A nanobody against a Phenylobacterium carph-isopro domain protein

Our target is a carph-isopro domain-containing protein from Phenylobacterium, and we may be looking at just one domain of it.

Here is the target sequence: MTTVRQIISRCGGNRVVAEWLGLDRSAVQRWGIGNRVPAKHWAALIQEAGKRGVVVTVDELLPPGVPLKPAKPSSPSKQEAA

And here is our starting binder, a nanobody of 124 residues: EVQLVESGGGLVRAGGSLRLSCAASLRGFSFSRSVFGWFRQDPGKEREFVAAIEGRLDITSYPDSVKGRFTISKDNARNAVYLQMNNLKPEDTAVYYCAVGRVFSWKAERYDYWGQGTQVTVSS

Here is the predicted structure of the unmutated complex.
């Protein structure tokens, strides 16, 4: 089971992640302390890490015991008729 | 067994548009949980990352060379992935490959299965 501190370390530390996301370093530090990345930051974190060959998965970002919901109607499959 | 079949390539004049399709047959493999990518390759060169989509959050990513011109999308109901290519340039000429893997990455080695490729040729 991967902790948020381990994810941040894999990415290069609090300062690096904060720079990627345009956040204060202390905000990222609080993620490690609380072992939670706010969901609004998941997409950007995964994208910025992936650009640099760093793997961050959705499953690693999920809070313990909270299942990932299926893709929502905003996905192309439901909106394709437009 | 996993099969990916690209289509939609062809010859187009600079400034034109093409839409590539990738039909996925993913026996025992979840289409909605998979990460899909498009790569392109000139003869004698390594494959270049073009686009990726992470299926559960619909996270998309593009290198600067195509950002704003290319759009990756997917259709979970049809098990298909698309690459809309607008404002094409001669330097976009390449064989385009669809790929699938389990993790979001720009690195080709992170993708487990590959299609046969489809040729895109952009005339100046």
């Amino acid at each position: 089971m991967t902790t948020v501190r381990q994810i941040i370390s894999r990415c290069g530390g609090n300062r690096v992640v904060a720079e990627w996301l345009g956040l204060d370093r202390s905000a990222v530090q609080r993620w490690g302390i609380g072992n939670r990345v706010p969901a609004k930051h998941w997409a950007a974190l995964i994208q910025e890490a992936g650009k640099r060959g760093v793997v961050v998965t959705v499953d690693e970002l999920l809070p313990p015991g909270v299942p990932l919901k299926p893709a929502k109607p905003s996905s192309p499959s439901k909106q394709e008729a437009a | 067994e996993v099969q990916l079949v690209e289509s939609g390539g062809g010859l187009v004049r600079a400034g034109g548009s093409l839409r590539l399709s990738c039909a996925a047959s993913l026996r025992g493999f979840s289409f909605s949980r998979s990460v899909f990518g498009w790569f392109r390759q000139d003869p004698g060169k390594e494959r270049e990352f073009v686009a990726a989509i992470e299926g559960r959050l619909d996270i998309t990513s593009y290198p600067d060379s195509v950002k704003g011109r290319f759009t990756i999308s997917k259709d979970n109901a049809r098990n298909a992935v698309y690459l809309q290519m607008n404002n094409l340039k001669p330097e976009d000429t390449a064989v385009y490959y669809c790929a699938v893997g389990r993790v979001f990455s720009w690195k080709a080695e992170r993708y487990d299965y590959w299609g046969q490729g489809t040729q895109v040729t952009v005339s100046s």

Numbering runs sequentially along each chain, with no antibody scheme. The site spans a helical stretch of the target from W42 to K51, the loop that follows, and the region from V58 and D59 out to L68. It offers hydrophobic side chains mixed with polar groups, and the nanobody approaches it with CDR2 and CDR3.

Every structure and outcome we will see is computed, and none has been confirmed by experiment. We compare each mutant with the best design so far, which we call the reference.

1. The predicted affinity conferred by S61L trails that of the reference. In the starting design, this small CDR2 serine rests against the target's Q47. With leucine there, the complex cannot be modelled with confidence, so we have no new contacts to read. A larger, greasy side chain may be a poor neighbour for that polar glutamine.

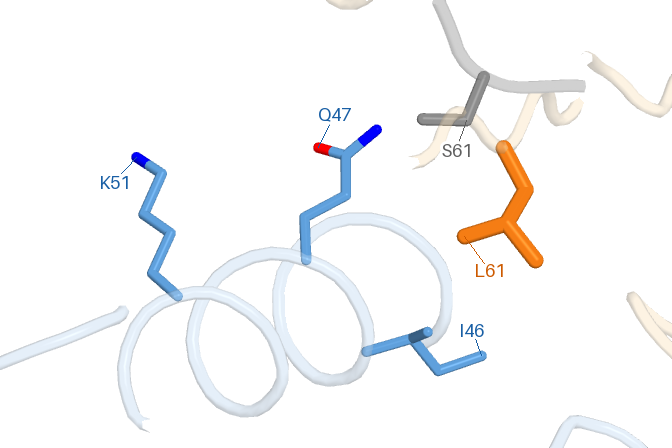
S61L near target I46, Q47 and K51, with the old side chain gray, the new one orange and the target's residues blue. Only one of the repeated predictions is pictured each time, with dashes for its possible hydrogen bonds; some don't hold up in repeat predictions, and the text doesn't count them.

2. Were the binder to take on R56S, we would expect a loss of binding. This CDR2 arginine forms a salt bridge with the target's D59 and lies against its L68. Serine has neither the charge nor the reach to do the same, which plausibly explains why no reliable pose emerges. We keep the starting design.

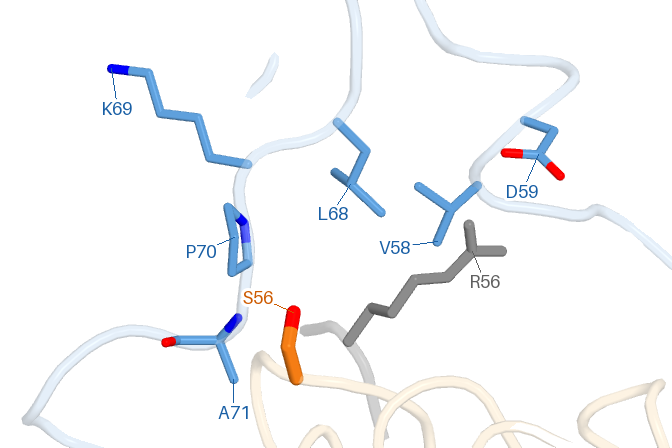
R56S laid onto the earlier design's pose, with target V58, D59 and L68 to A71.

3. With V103G introduced, predicted affinity rises sharply. The CDR3 valine packs against the target's V55, whereas glycine only grazes it. The binder repositions: its T60 gains a backbone hydrogen bond to target Q47, its R110 gains a hydrogen bond to the backbone of target G53, and its S61 leaves Q47. Removing the side chain seems to let the whole binder settle more favorably. This mutant becomes the reference.

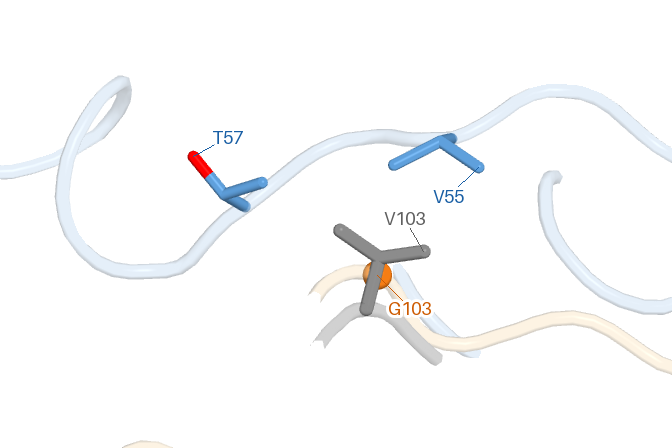
V103G beside target V55 and T57.

4. The affinity computed for R56F falls below that of the reference. Arginine now touches the target's V58 and L68 while pairing with D59. In a shifted pose, phenylalanine keeps both hydrophobic contacts and adds target P70, but the salt bridge is gone. Taken with the serine result, this suggests that the charge matters here and that extra packing does not replace it.

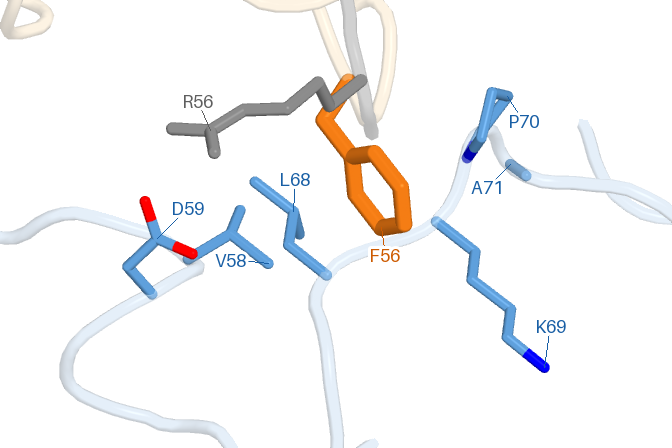
R56F with target V58, D59 and L68 to A71.

5. Were the binder to adopt F104L, the predicted result would be an improvement in binding. The CDR3 phenylalanine leans on the target's I46 and Q47, while leucine meets only I46. The pose moves, and the binder's I59 loses its own contact with I46. Lost contacts hardly explain a gain, though a smaller aliphatic side chain may sit more comfortably against this helix. We carry F104L forward.

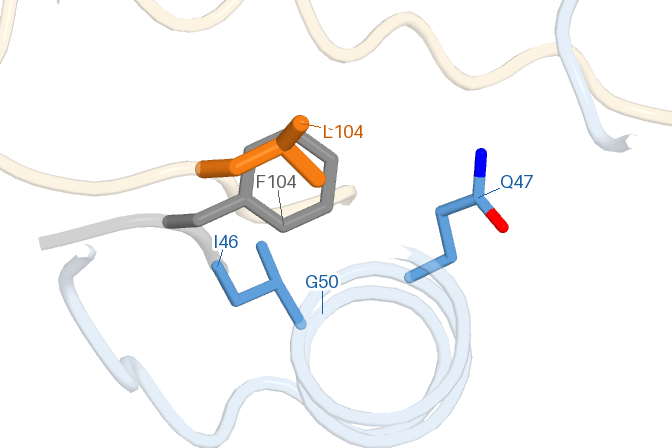
F104L with target I46, Q47 and G50.

6. With G55V in place, modelled affinity goes up. This is the binder's position 55, in CDR2, and neither glycine nor valine there makes a lasting contact with the target. The contacts therefore give us no explanation. One possibility is that replacing a flexible glycine steadies the loop that carries the binder's R56 and L57. G55V joins the reference.

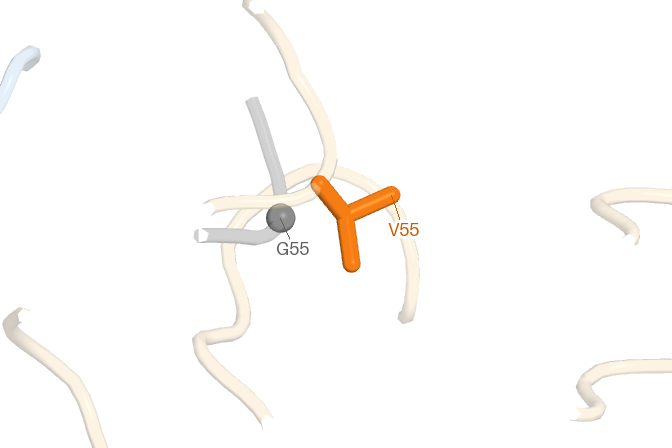
G55V, with no target residue close enough to draw.

7. The predicted affinity conferred by L57M roughly equals that of the reference. This CDR2 leucine nestles against the target's W42, V58 and L68. Methionine retains only V58 from that patch, and the pose shifts. Its flexible, hydrophobic chain may adapt well enough to compensate, but with nothing gained we keep leucine.

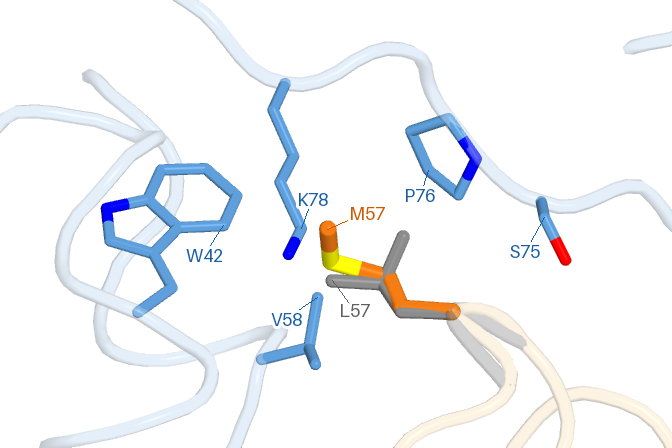
L57M, with the old binder laid onto the new pose, and target W42, V58, S75, P76 and K78.

8. Were the binder to take on R33K, we would expect essentially no change in binding. In the reference, this CDR1 arginine forms another salt bridge to the target's D59. Lysine only brushes D59, and the binder's R56 also loses touch with target L68. Keeping a positive charge nearby may be enough, or this bridge may contribute little. Arginine stays.

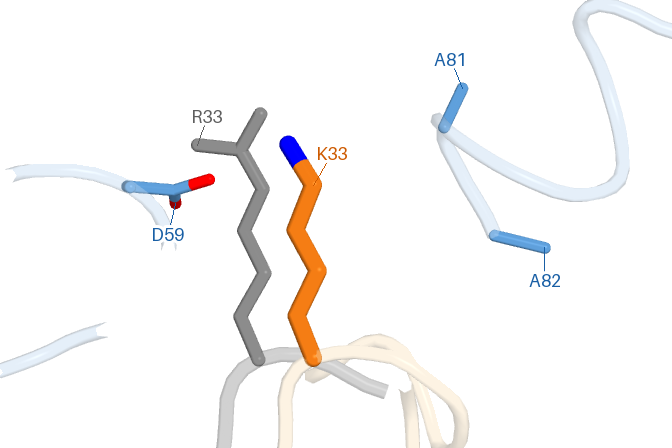
R33K with target D59, A81 and A82.

9. With W106T introduced, computed affinity drops steeply. The CDR3 tryptophan lies over the target's G50 and K51 and makes a backbone-to-backbone hydrogen bond with G50. Threonine preserves that bond, still touches K51 and even adds hydrogen bonds to the backbone of both residues, but it no longer packs on G50. A glycine leaves the helix surface open to a broad, flat ring, and the new polar contacts apparently cannot make up for losing that cover.

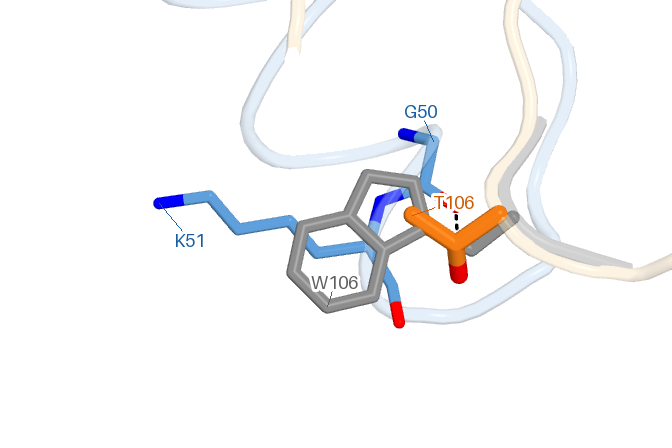
W106T with target G50 and K51.

10. The affinity predicted for S105P lags far behind that of the reference. This CDR3 serine sits just within reach of the target's G50, G53 and V55, and the proline mutant finds no dependable binding pose. Proline restricts the backbone and removes its amide hydrogen, so it may distort the loop between the binder's L104 and W106.

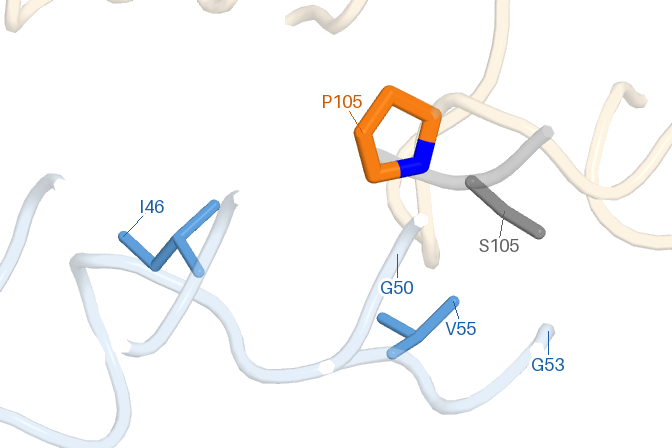
S105P laid onto the earlier design's pose, with target I46, G50, G53 and V55.

11. Were the binder to acquire L57Y, the prediction would be a large loss of binding. We are back at the leucine that meets the target's W42, V58 and L68, and with tyrosine the placement of the binder becomes uncertain. Since methionine is tolerated, the likely trouble is a rigid, bulky ring with a polar tip entering this hydrophobic patch.

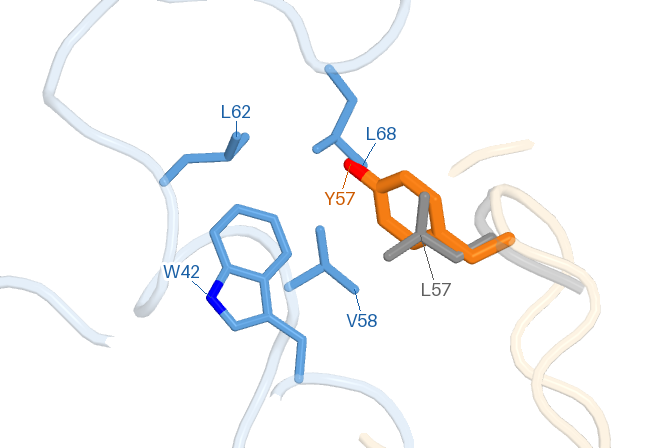
L57Y laid onto the earlier design's pose, with target W42, V58, L62 and L68.

12. With I59S in place, predicted affinity falls a long way. The CDR2 isoleucine presses against A43 and Q47, neighbouring turns of the target's helix. Serine gives no trustworthy complex to inspect. Being short and polar, it probably leaves uncovered the stretch of helix that isoleucine shields from water.

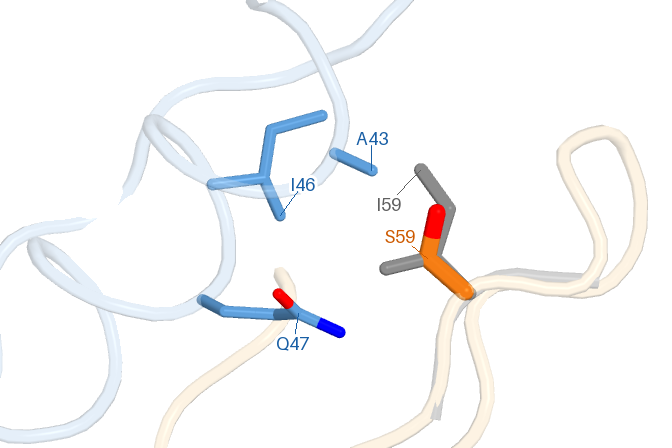
I59S laid onto the earlier design's pose, with target A43, I46 and Q47.

13. The modelled affinity conferred by E54A is far below that of the reference. This CDR2 glutamate packs against the target's V58, and the alanine mutant has no convincing pose. That contact alone is a thin explanation for so large an effect. The glutamate may also help organize the binder's own loops, but we cannot separate its length from its charge.

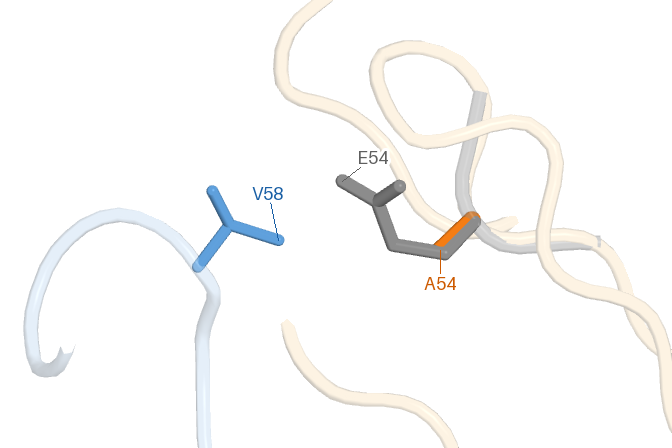
E54A laid onto the earlier design's pose, with target V58.

14. Were the binder to take on V55L, its predicted binding would stay about the same. Like the valine it replaces in CDR2, leucine has no persistent contact with the target. That fits the idea that having a side chain here helps the loop, while its exact shape matters less. We retain valine.

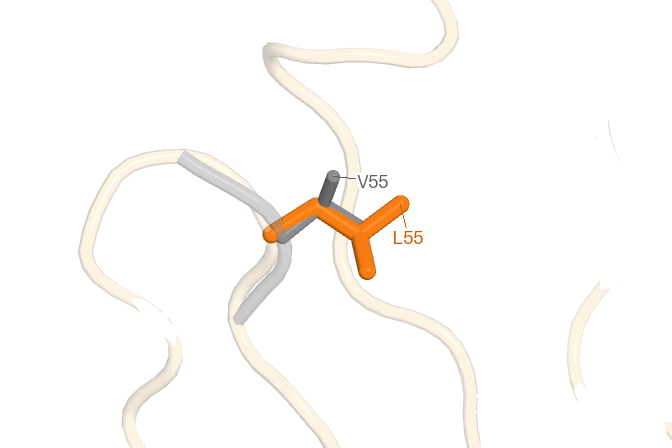
V55L, with the old binder laid onto the new pose and no target residue close enough to draw.

15. With L57V introduced, computed affinity declines sharply. Leucine reaches the target's W42, V58 and L68, whereas the valine mutant cannot be placed with any assurance. Valine is hydrophobic too, but it is shorter and branches next to the backbone. Across the variants here, the patch seems to need the reach of leucine or methionine without the bulk of tyrosine.

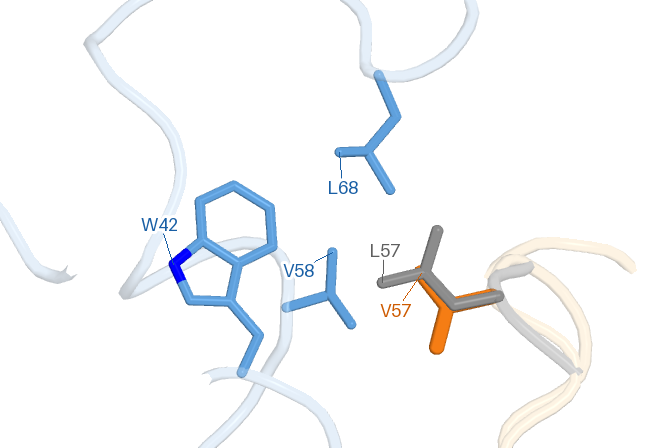
L57V laid onto the earlier design's pose, with target W42, V58 and L68.

16. The predicted affinity conferred by G103M trails that of the reference by a wide margin. Glycine in CDR3 only skims the target's V55 and T57, while methionine restores packing against V55. Both valine and methionine make that contact, and both fare much worse than glycine. We can infer that this position needs clearance, or glycine's backbone freedom, more than it needs packing.

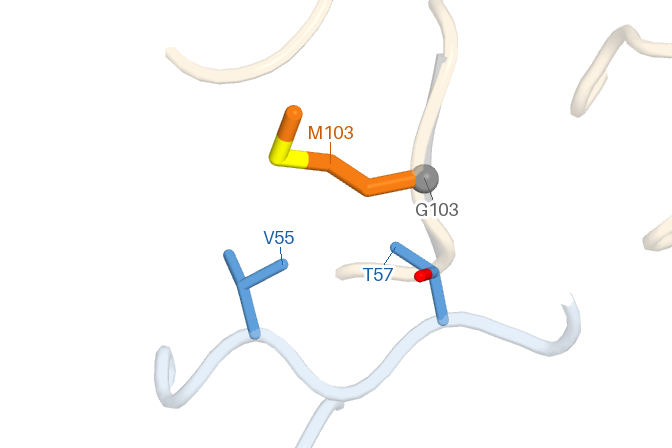
G103M, with the old binder laid onto the new pose, and target V55 and T57.

Our best design, then, carries V103G, F104L and G55V. It is predicted to bind far better than the starting nanobody, and its interface is modelled with confidence.

Here is its sequence: EVQLVESGGGLVRAGGSLRLSCAASLRGFSFSRSVFGWFRQDPGKEREFVAAIEVRLDITSYPDSVKGRFTISKDNARNAVYLQMNNLKPEDTAVYYCAVGRGLSWKAERYDYWGQGTQVTVSS

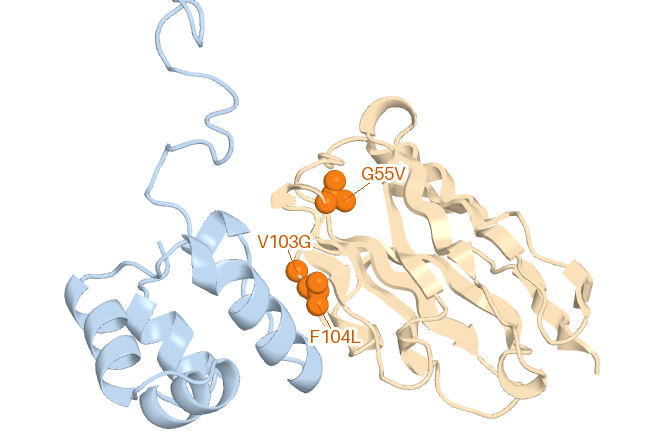
The whole final complex, with the target pale blue, the binder pale orange and the side chains that differ from the start as orange spheres.

So what does this target want? In CDR2, the predictions favor arginine at 56 to pair with the target's D59, a long aliphatic side chain at 57 for its W42, V58 and L68 patch, and isoleucine at 59 against its helix. They also favor keeping the binder's E54 and placing valine or leucine at its position 55. At position 33 in CDR1, arginine and lysine serve about equally.

In CDR3, they favor glycine at 103, leucine at 104 against the target's I46, and tryptophan at 106 over its G50 and K51. The binder's T60, K107 and R110 complete the modelled interface, though no mutation tests them.

The predictions argue against valine or methionine at binder position 103, proline at 105, tyrosine or valine at 57, and leucine at 61 in the starting design. They also discourage removing the charge at 56 or trimming back 54, 59 or 106. Above all, they favor side chains that fit the local shape, since an added contact can easily accompany weaker predicted binding.